# Residue replacements in a minibinder against bacterial shikimate kinase

Target, bacterial shikimate kinase: MDRIYIVGYMGAGKTTAARRLAQRMGWEVVDTDALFEEKYKISVNDFFNKYDEPLYRKLESEVLKATESLDHVVVSTGGGTACFFDNMDWMNQHGLTVFLRISPQAAVDRVIHSRHKRPLVEGKSEEELTEFVNQHYASRLPFYEQARITAKSEDFDIESLMEAIKDIL

Starting binder: RKLYDKLTPEQRKQLLDYKNKYKDLSPDEAFDKFMTRMIELQASGGLKNSGFAAISEVFSQLGGKNAYKELKQAFKELN

The predicted pose of the binder on its target:
């Protein structure tokens, strides 16, 4: 097993969890948003505003699948990555998937505090954000639940995650 | 106005040639190939010295999401 993919909703802390896991394994960390932004020389948010979501999702999927060439990496994916095309199936075939699960309420709280950084929710009121997140997360959950391991975002326990990974390897 | 009306005959031919290169794809898919190539060239610094330089200047002058939507529509209207 040469790659671990971290999937989960926005606000779950996927990049932080990926860095901690990589440090414990002696692996490298990559973030697909960072790979996208380096490849195309534009931020994800600016891309959404300049182009459209269908094009973004196609290029995002290509960036994800290019990680096949990497070994001994923990890959932090975007909140929507697992939910489009065959991306979730692809990740399950090319690495070990970890769903970093956050409760719907915690997701709402974290999105409210960072909404200006997120193209899907920029400009929404707190009331609009609560309803949006509850519906949006529910629609995405079936994709994340296809991951082989689920780890809790709240009170993240790296030792339990390491044990679960060890049991599968 | 419409970006199509602002294109020269040479620029319209360039778009049409690219669309015909991908004639087995839907117009939306062919446009995505075209835009991906322009975005890649822009990111590498090669756009100005490419076959897309004239079209890229028109696209850049319009700016923002309106320019993208108008270019997509112009591409789809080509025959």
């Amino acid at each position: 097993m040469d790659r671990i993919y971290i999937v989960g909703y926005m606000g779950a802390g996927k990049t932080t969890a990926a860095r901690r896991l990589a440090q414990r394994m002696g692996w490298e960390v990559v973030d697909t948003d960072a790979l996208f932004e380096e490849k195309y020389k534009i931020s994800v948010n600016d891309f959404f505003n300049k182009y459209d979501e269908p094009l973004y999702r196609k290029l995002e999927s290509e960036v994800l699948k290019a990680t096949e060439s990497l070994d001994h990496v923990v890959v932090s994916t975007g909140g929507g990555t697992a939910c489009f095309f065959d991306n979730m199936d692809w990740m399950n075939q090319h690495g070990l998937t970890v769903f970093l699960r956050i409760s719907p309420q915690a997701a709402v709280d974290r999105v409210i505090h960072s909404r200006h950084k997120r193209p899907l929710v920029e400009g929404k009121s707190e009331e609009e954000l609560t309803e949006f997140v509850n519906q949006h997360y529910a629609s995405r959950l079936p994709f994340y639940e296809q991951a082989r391991i689920t780890a809790k975002s709240e009170d993240f326990d790296i030792e339990s995650l390491m044990e679960a990974i060890k049991d599968i390897l | 106005r419409k970006l199509y009306d602002k294109l020269t005959p040479e620029q319209r031919k360039q778009l049409l040639d690219y669309k015909n290169k991908y004639k087995d794809l839907s117009p939306d898919e062919a446009f995505d190939k075209f835009m991906t190539r322009m975005i890649e060239l822009q990111a590498s610094g090669g756009l100005k010295n490419s076959g897309f330089a004239a079209i890229s200047e028109v696209f850049s002058q319009l700016g923002g999401k309106n320019a993208y939507k108008e270019l997509k529509q112009a591409f789809k209207e080509l025959n």

All structures and effects described here came from prediction, not measurement, and real binding may differ.

## Helix 3 and its neighbours

Step 1 made the binder replacements E29R+D32L+M35F and was predicted to impair binding severely. In the starting design, D32 lay against target L55 and K58, M35 rested on target Y51, and E29 grazed target K58. The variant could not be placed reliably on the target. Removing two acidic side chains and adding an arginine near a target lysine may have been unfavourable, but the rigid ring at position 35 could also have been responsible.

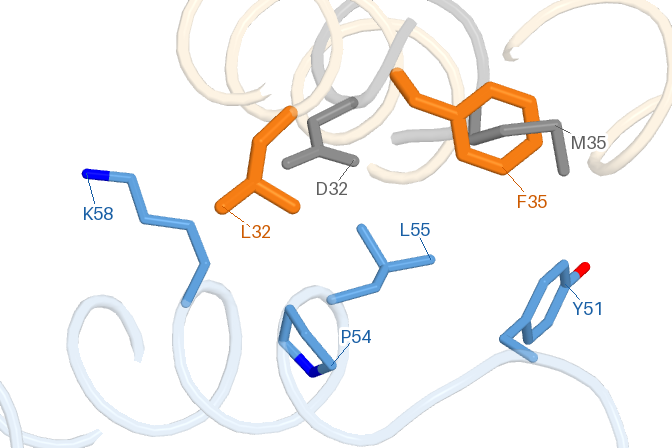
D32L+M35F near target Y51, L55 and K58, with old side chains in gray, new ones in orange and target residues in blue. Only one of the repeated predictions is pictured each time, with dashes for its possible hydrogen bonds; some don't hold up in repeat predictions, and the text doesn't count them.

Step 2, I39F+F59W, ranked worse than the start. F39 kept the isoleucine's contacts with target Y40, F47 and Y51 and also reached target L55 and L59. On helix 4, however, W59 only brushed target Y51, whereas F59 had packed against both that ring and target K50. The larger side chains may have changed how the two helices sat, so wider contact at one position came with less at another.

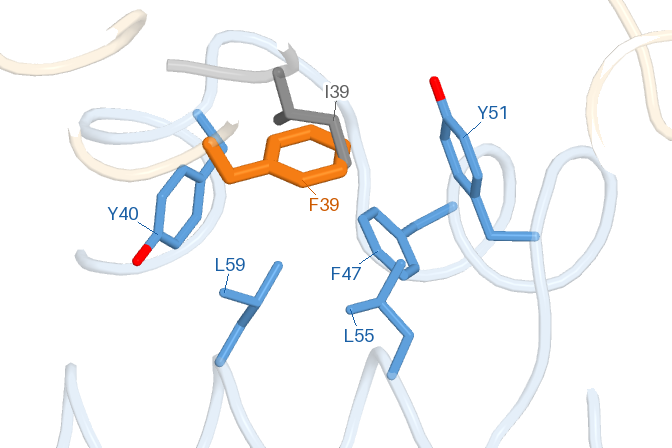
I39F among target Y40, F47, Y51, L55 and L59.

In step 3, A43P+I55L+A67T brought a large predicted loss. A43 had sat against target Y40 and K41, but P43 made no lasting contact and the binder shifted on the target. Binder positions 55 and 67 had no stable target partner before or after. Proline lacks the backbone NH that a helix uses for hydrogen bonding, which made it the likeliest cause, though it was not tested alone.

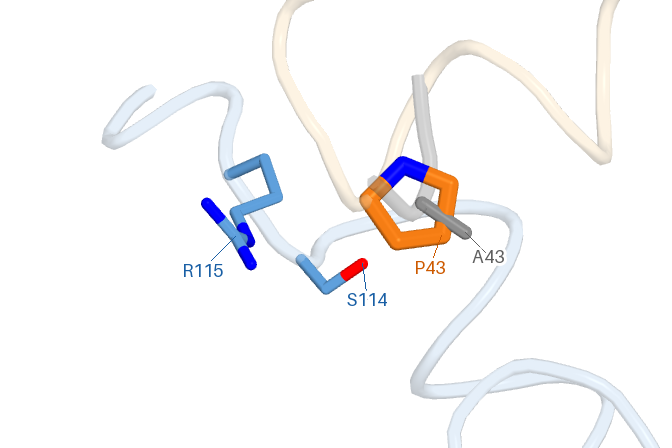
A43P with target S114 and R115, the old binder overlaid on the new pose.

Step 4, M35I+T36I, was predicted to improve binding. I35 kept the methionine's contact with target Y51, and I36 kept the threonine's contact with target L59. Both also reached target L55, which binder D32 no longer packed against. That leucine thus traded a charged neighbour for hydrocarbon side chains, plausibly a better match for its nonpolar surface. Both replacements were carried forward as the working design.

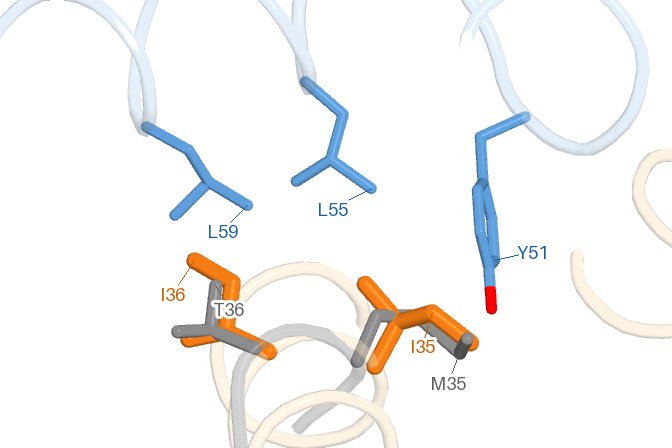
M35I+T36I beside target Y51, L55 and L59.

## Around target Y40, Y51 and D52

Step 5, Q42V+Y68V, ranked far worse than the working design. Q42 had lightly touched target K50 and Y51, and V42 held neither. On helix 5, Y68 had spanned target Y51 and D52, while V68 reached only the former. Binder I35 also lost target Y51. Valine was probably too short to stand in for the tyrosine ring, although either replacement could have contributed.

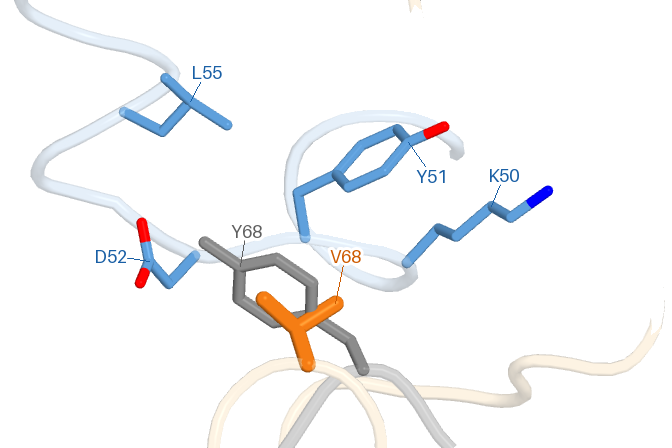
Y68V near target K50, Y51, D52 and L55.

Step 6 combined I39V+A43V+L62Q and was predicted to be highly damaging. V39, a carbon smaller than isoleucine, retained target Y40 and Y51 but lost target F47. V43 kept target Y40 but lost target K41, and Q62 gave up the leucine's faint touch on target K50. Binder F59 settled onto target K50 and binder K72 formed a salt bridge with target D52, apparently too little to offset the thinner packing along helix 3.

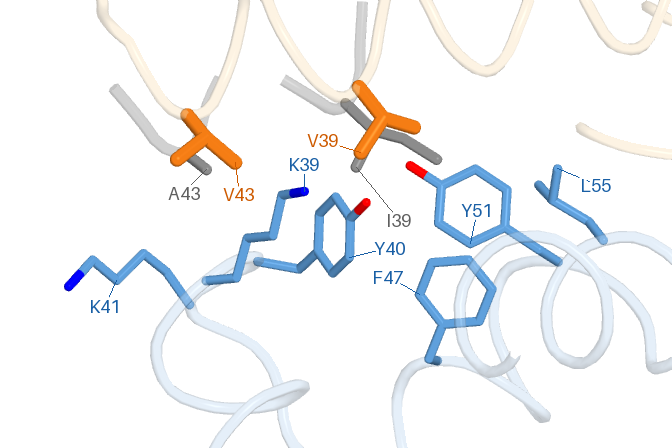
I39V+A43V with target Y40, K41, F47 and Y51.

For step 7, F59H+Y68V, the predicted loss was large. H59 formed a hydrogen bond to target Y51, where F59 in the working design had only skimmed target K50 and Y51. V68 again lost target D52, and binder K65 lost both its packing and its backbone hydrogen bond with target N49. The new polar bond did not appear to compensate.

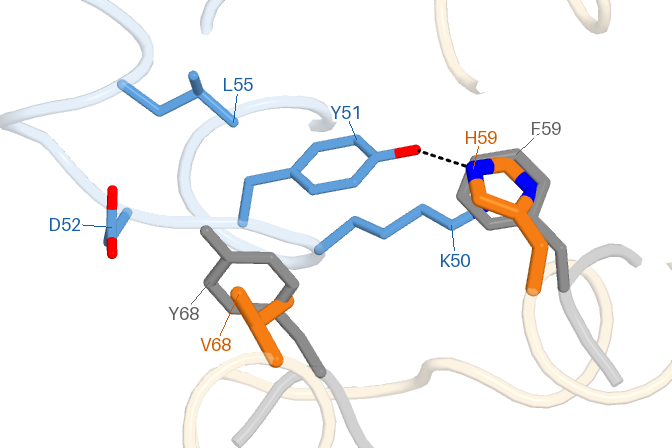
F59H+Y68V around target K50, Y51 and D52.

Step 8, K48E+N49D+G63E, was predicted to be tolerated, with little change in rank, and was not retained. None of these binder loop positions engaged the target consistently in either form, which may explain why the added negative charge mattered so little. Binder K65 stopped packing against target N49 at no evident cost.

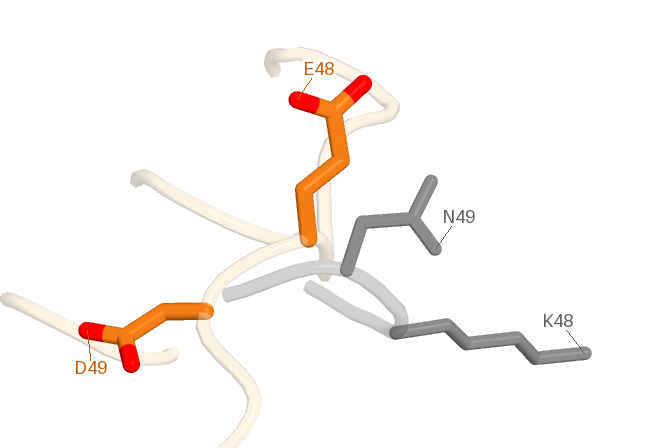
Binder K48E+N49D, the old binder overlaid on the new pose, with no target residue near enough to draw.

In step 9, I39L+L62F was predicted to impair binding. L39 met the same target residues as isoleucine (Y40, F47 and Y51), while F62 lost the marginal contact with target K50. Elsewhere, binder I35 lost target Y51 and binder K65 lost its backbone bond to target N49, though binder F59 gained packing on target K50 and binder Y68 a hydrogen bond to target D52. Leucine's different branching may have fitted the aromatic cluster less well, but these mixed changes gave no clear explanation.

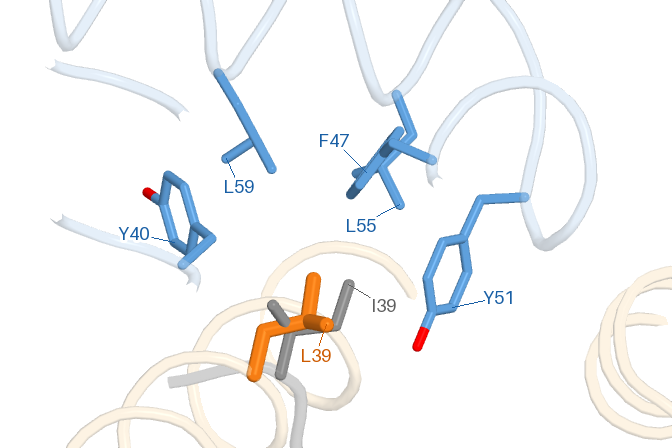
I39L among target Y40, F47 and Y51.

Step 10, A43R+L62G+Y68S, ranked far worse. The prediction gave no dependable placement, so new contacts could not be read. A long, charged arginine replaced the alanine facing target Y40 and K41, serine removed the ring facing target Y51 and D52, and glycine, which tends to loosen helices, replaced the leucine near target K50. Any of these could have unsettled the interface.

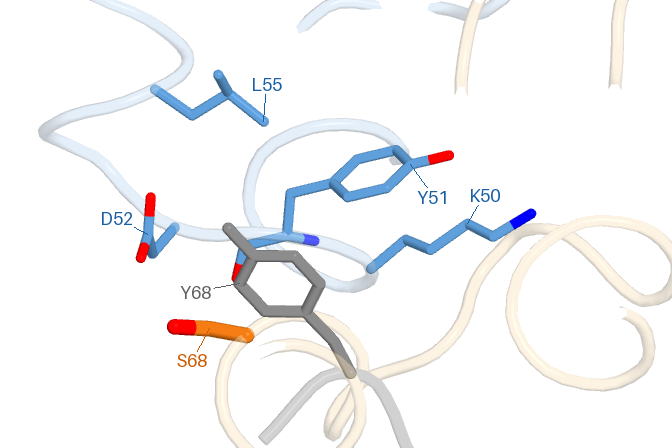
Y68S near target Y51 and D52, the variant overlaid on the earlier design's pose.

Step 11 introduced I35Y+Y68K, another large predicted loss. Y35 still lay against target Y51 and L55, but binder I39 lost target F47. K68 gave up the tyrosine's packing and scarcely reached target D52, while binder K65 moved from target N49 to target K50 and Y51. An opposite charge near the aspartate seemed a poor substitute for a ring, though extra bulk at position 35 may also have mattered.

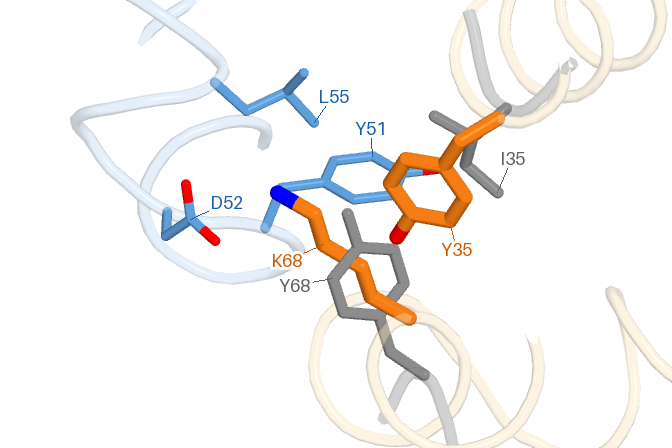
I35Y+Y68K with target Y51, D52 and L55, the old binder overlaid on the new pose.

## Helix 4, target K50 and the surrounding surface

Step 12, T8S+L62I, left the ranking essentially unchanged and was not kept. Binder position 8 had no regular target contact in either form. I62 packed against target K50 and made a backbone hydrogen bond to it, where L62 had only grazed it. Closer contact here brought no predicted benefit.

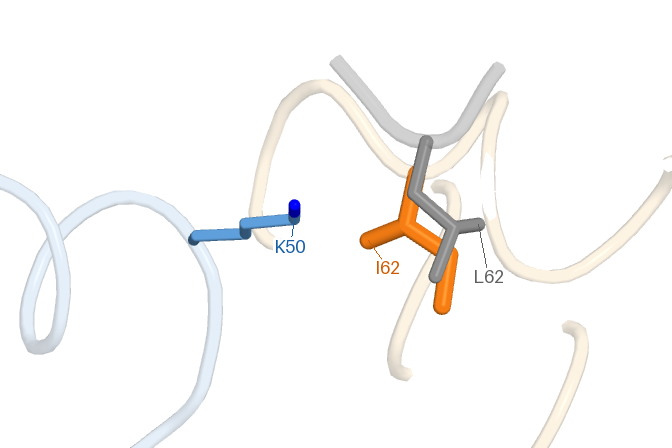
L62I beside target K50.

In step 13, L3I+G51P+S60N was predicted to be advantageous. S60 had lacked a stable partner, whereas N60 formed a hydrogen bond with target K50. Asparagine reaches farther than serine, and its amide oxygen can accept a bond from lysine. Binder F59 also packed against that lysine, while binder K65 lost its backbone bond to target N49. Binder positions 3 and 51 stayed out of lasting contact, but proline might have stiffened its loop, so the gain could not be assigned to N60 alone. All three replacements entered the working design.

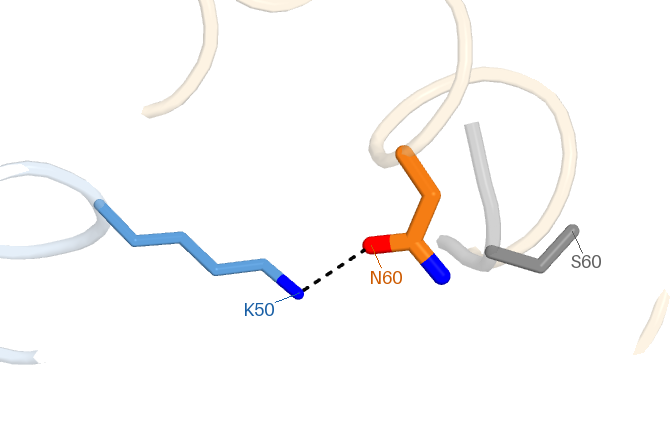
S60N beside target K50.

Step 14, I36V+F59W, ranked worse than this updated working design. I36 had covered target L55, K58 and L59, but the shorter V36 only just met the two leucines. W59 maintained the phenylalanine's packing against target K50 and Y51, yet binder N60 lost its hydrogen bond. Reduced hydrophobic cover and crowding by tryptophan were both plausible causes.

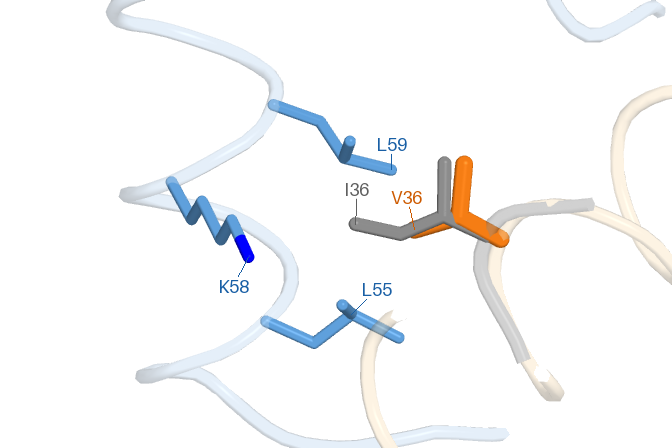
I36V facing target L55, K58 and L59.

Step 15, S56A+E57K, was predicted to be neutral and was not carried forward. Neither helix 4 position held a target contact before or after, consistent with even a charge reversal having little effect.

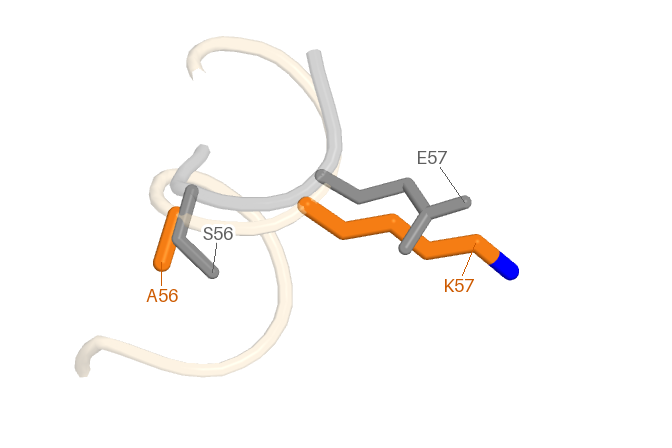
Binder S56A+E57K, with no target residue close enough to show.

With K33E+N66K, step 16 gave a predicted loss. Neither binder position touched the target consistently, with the old side chains or the new, so the contacts did not explain the result.

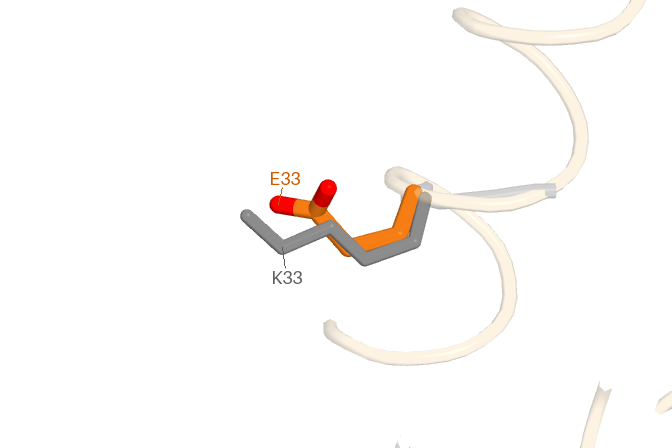
Binder K33E, with no target residue within drawing range.

Step 17, A43W+F59Y, was predicted to impair binding greatly. W43 contacted target Y40 and K41 as alanine had. Y59 preserved the packing against target K50 and Y51 and added a hydrogen bond to the lysine's backbone. The contacts offered no obvious cause. Tryptophan may have been too bulky for the alanine's place, or the tyrosine hydroxyl costly to bury.

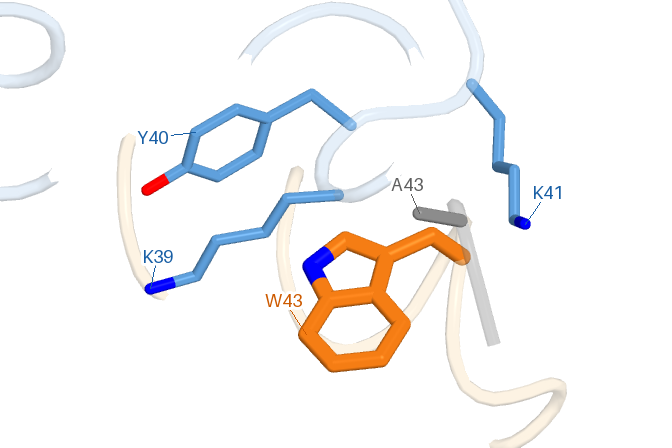
A43W beside target K39, Y40 and K41.

## The whole interface

The best design overall carried L3I+M35I+T36I+G51P+S60N, from steps 4 and 13. It ranked better than the start, and its interface was predicted with confidence.

Final binder: RKIYDKLTPEQRKQLLDYKNKYKDLSPDEAFDKFIIRMIELQASGGLKNSPFAAISEVFNQLGGKNAYKELKQAFKELN

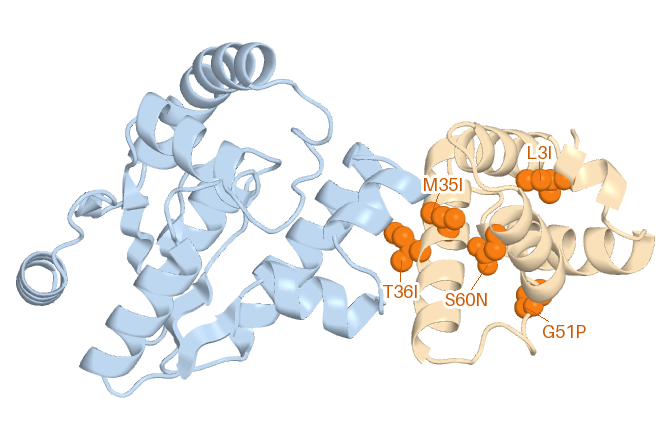
The final complex, with the target in pale blue, the binder in pale orange and side chains that differ from the start as orange spheres.

The predictions favoured a binder that covered target Y40, F47, Y51, L55 and L59 with medium-sized, branched hydrophobic side chains: isoleucines at binder positions 35, 36 and 39. Around them, they favoured a small alanine at 43 against target Y40 and K41, phenylalanine at 59 against target K50 and Y51, and tyrosine at 68 across target Y51 and D52. Polar partners for the target's lysines completed the modelled interface, with binder D32 forming a salt bridge to target K58 and binder N60 a hydrogen bond to target K50.

Every step changed several residues, so these preferences remained inferences. Within that limit, the predictions argued most against replacing binder A43 or Y68, since every such variant ranked far worse. They also disfavoured variants with an aromatic ring at binder position 35, valine at 36, or any of the alternatives tried at 39 and 59. Extra bulk or an added hydrogen bond was no assurance of better predicted binding, and the favoured designs added contacts while keeping the hydrophobic packing intact.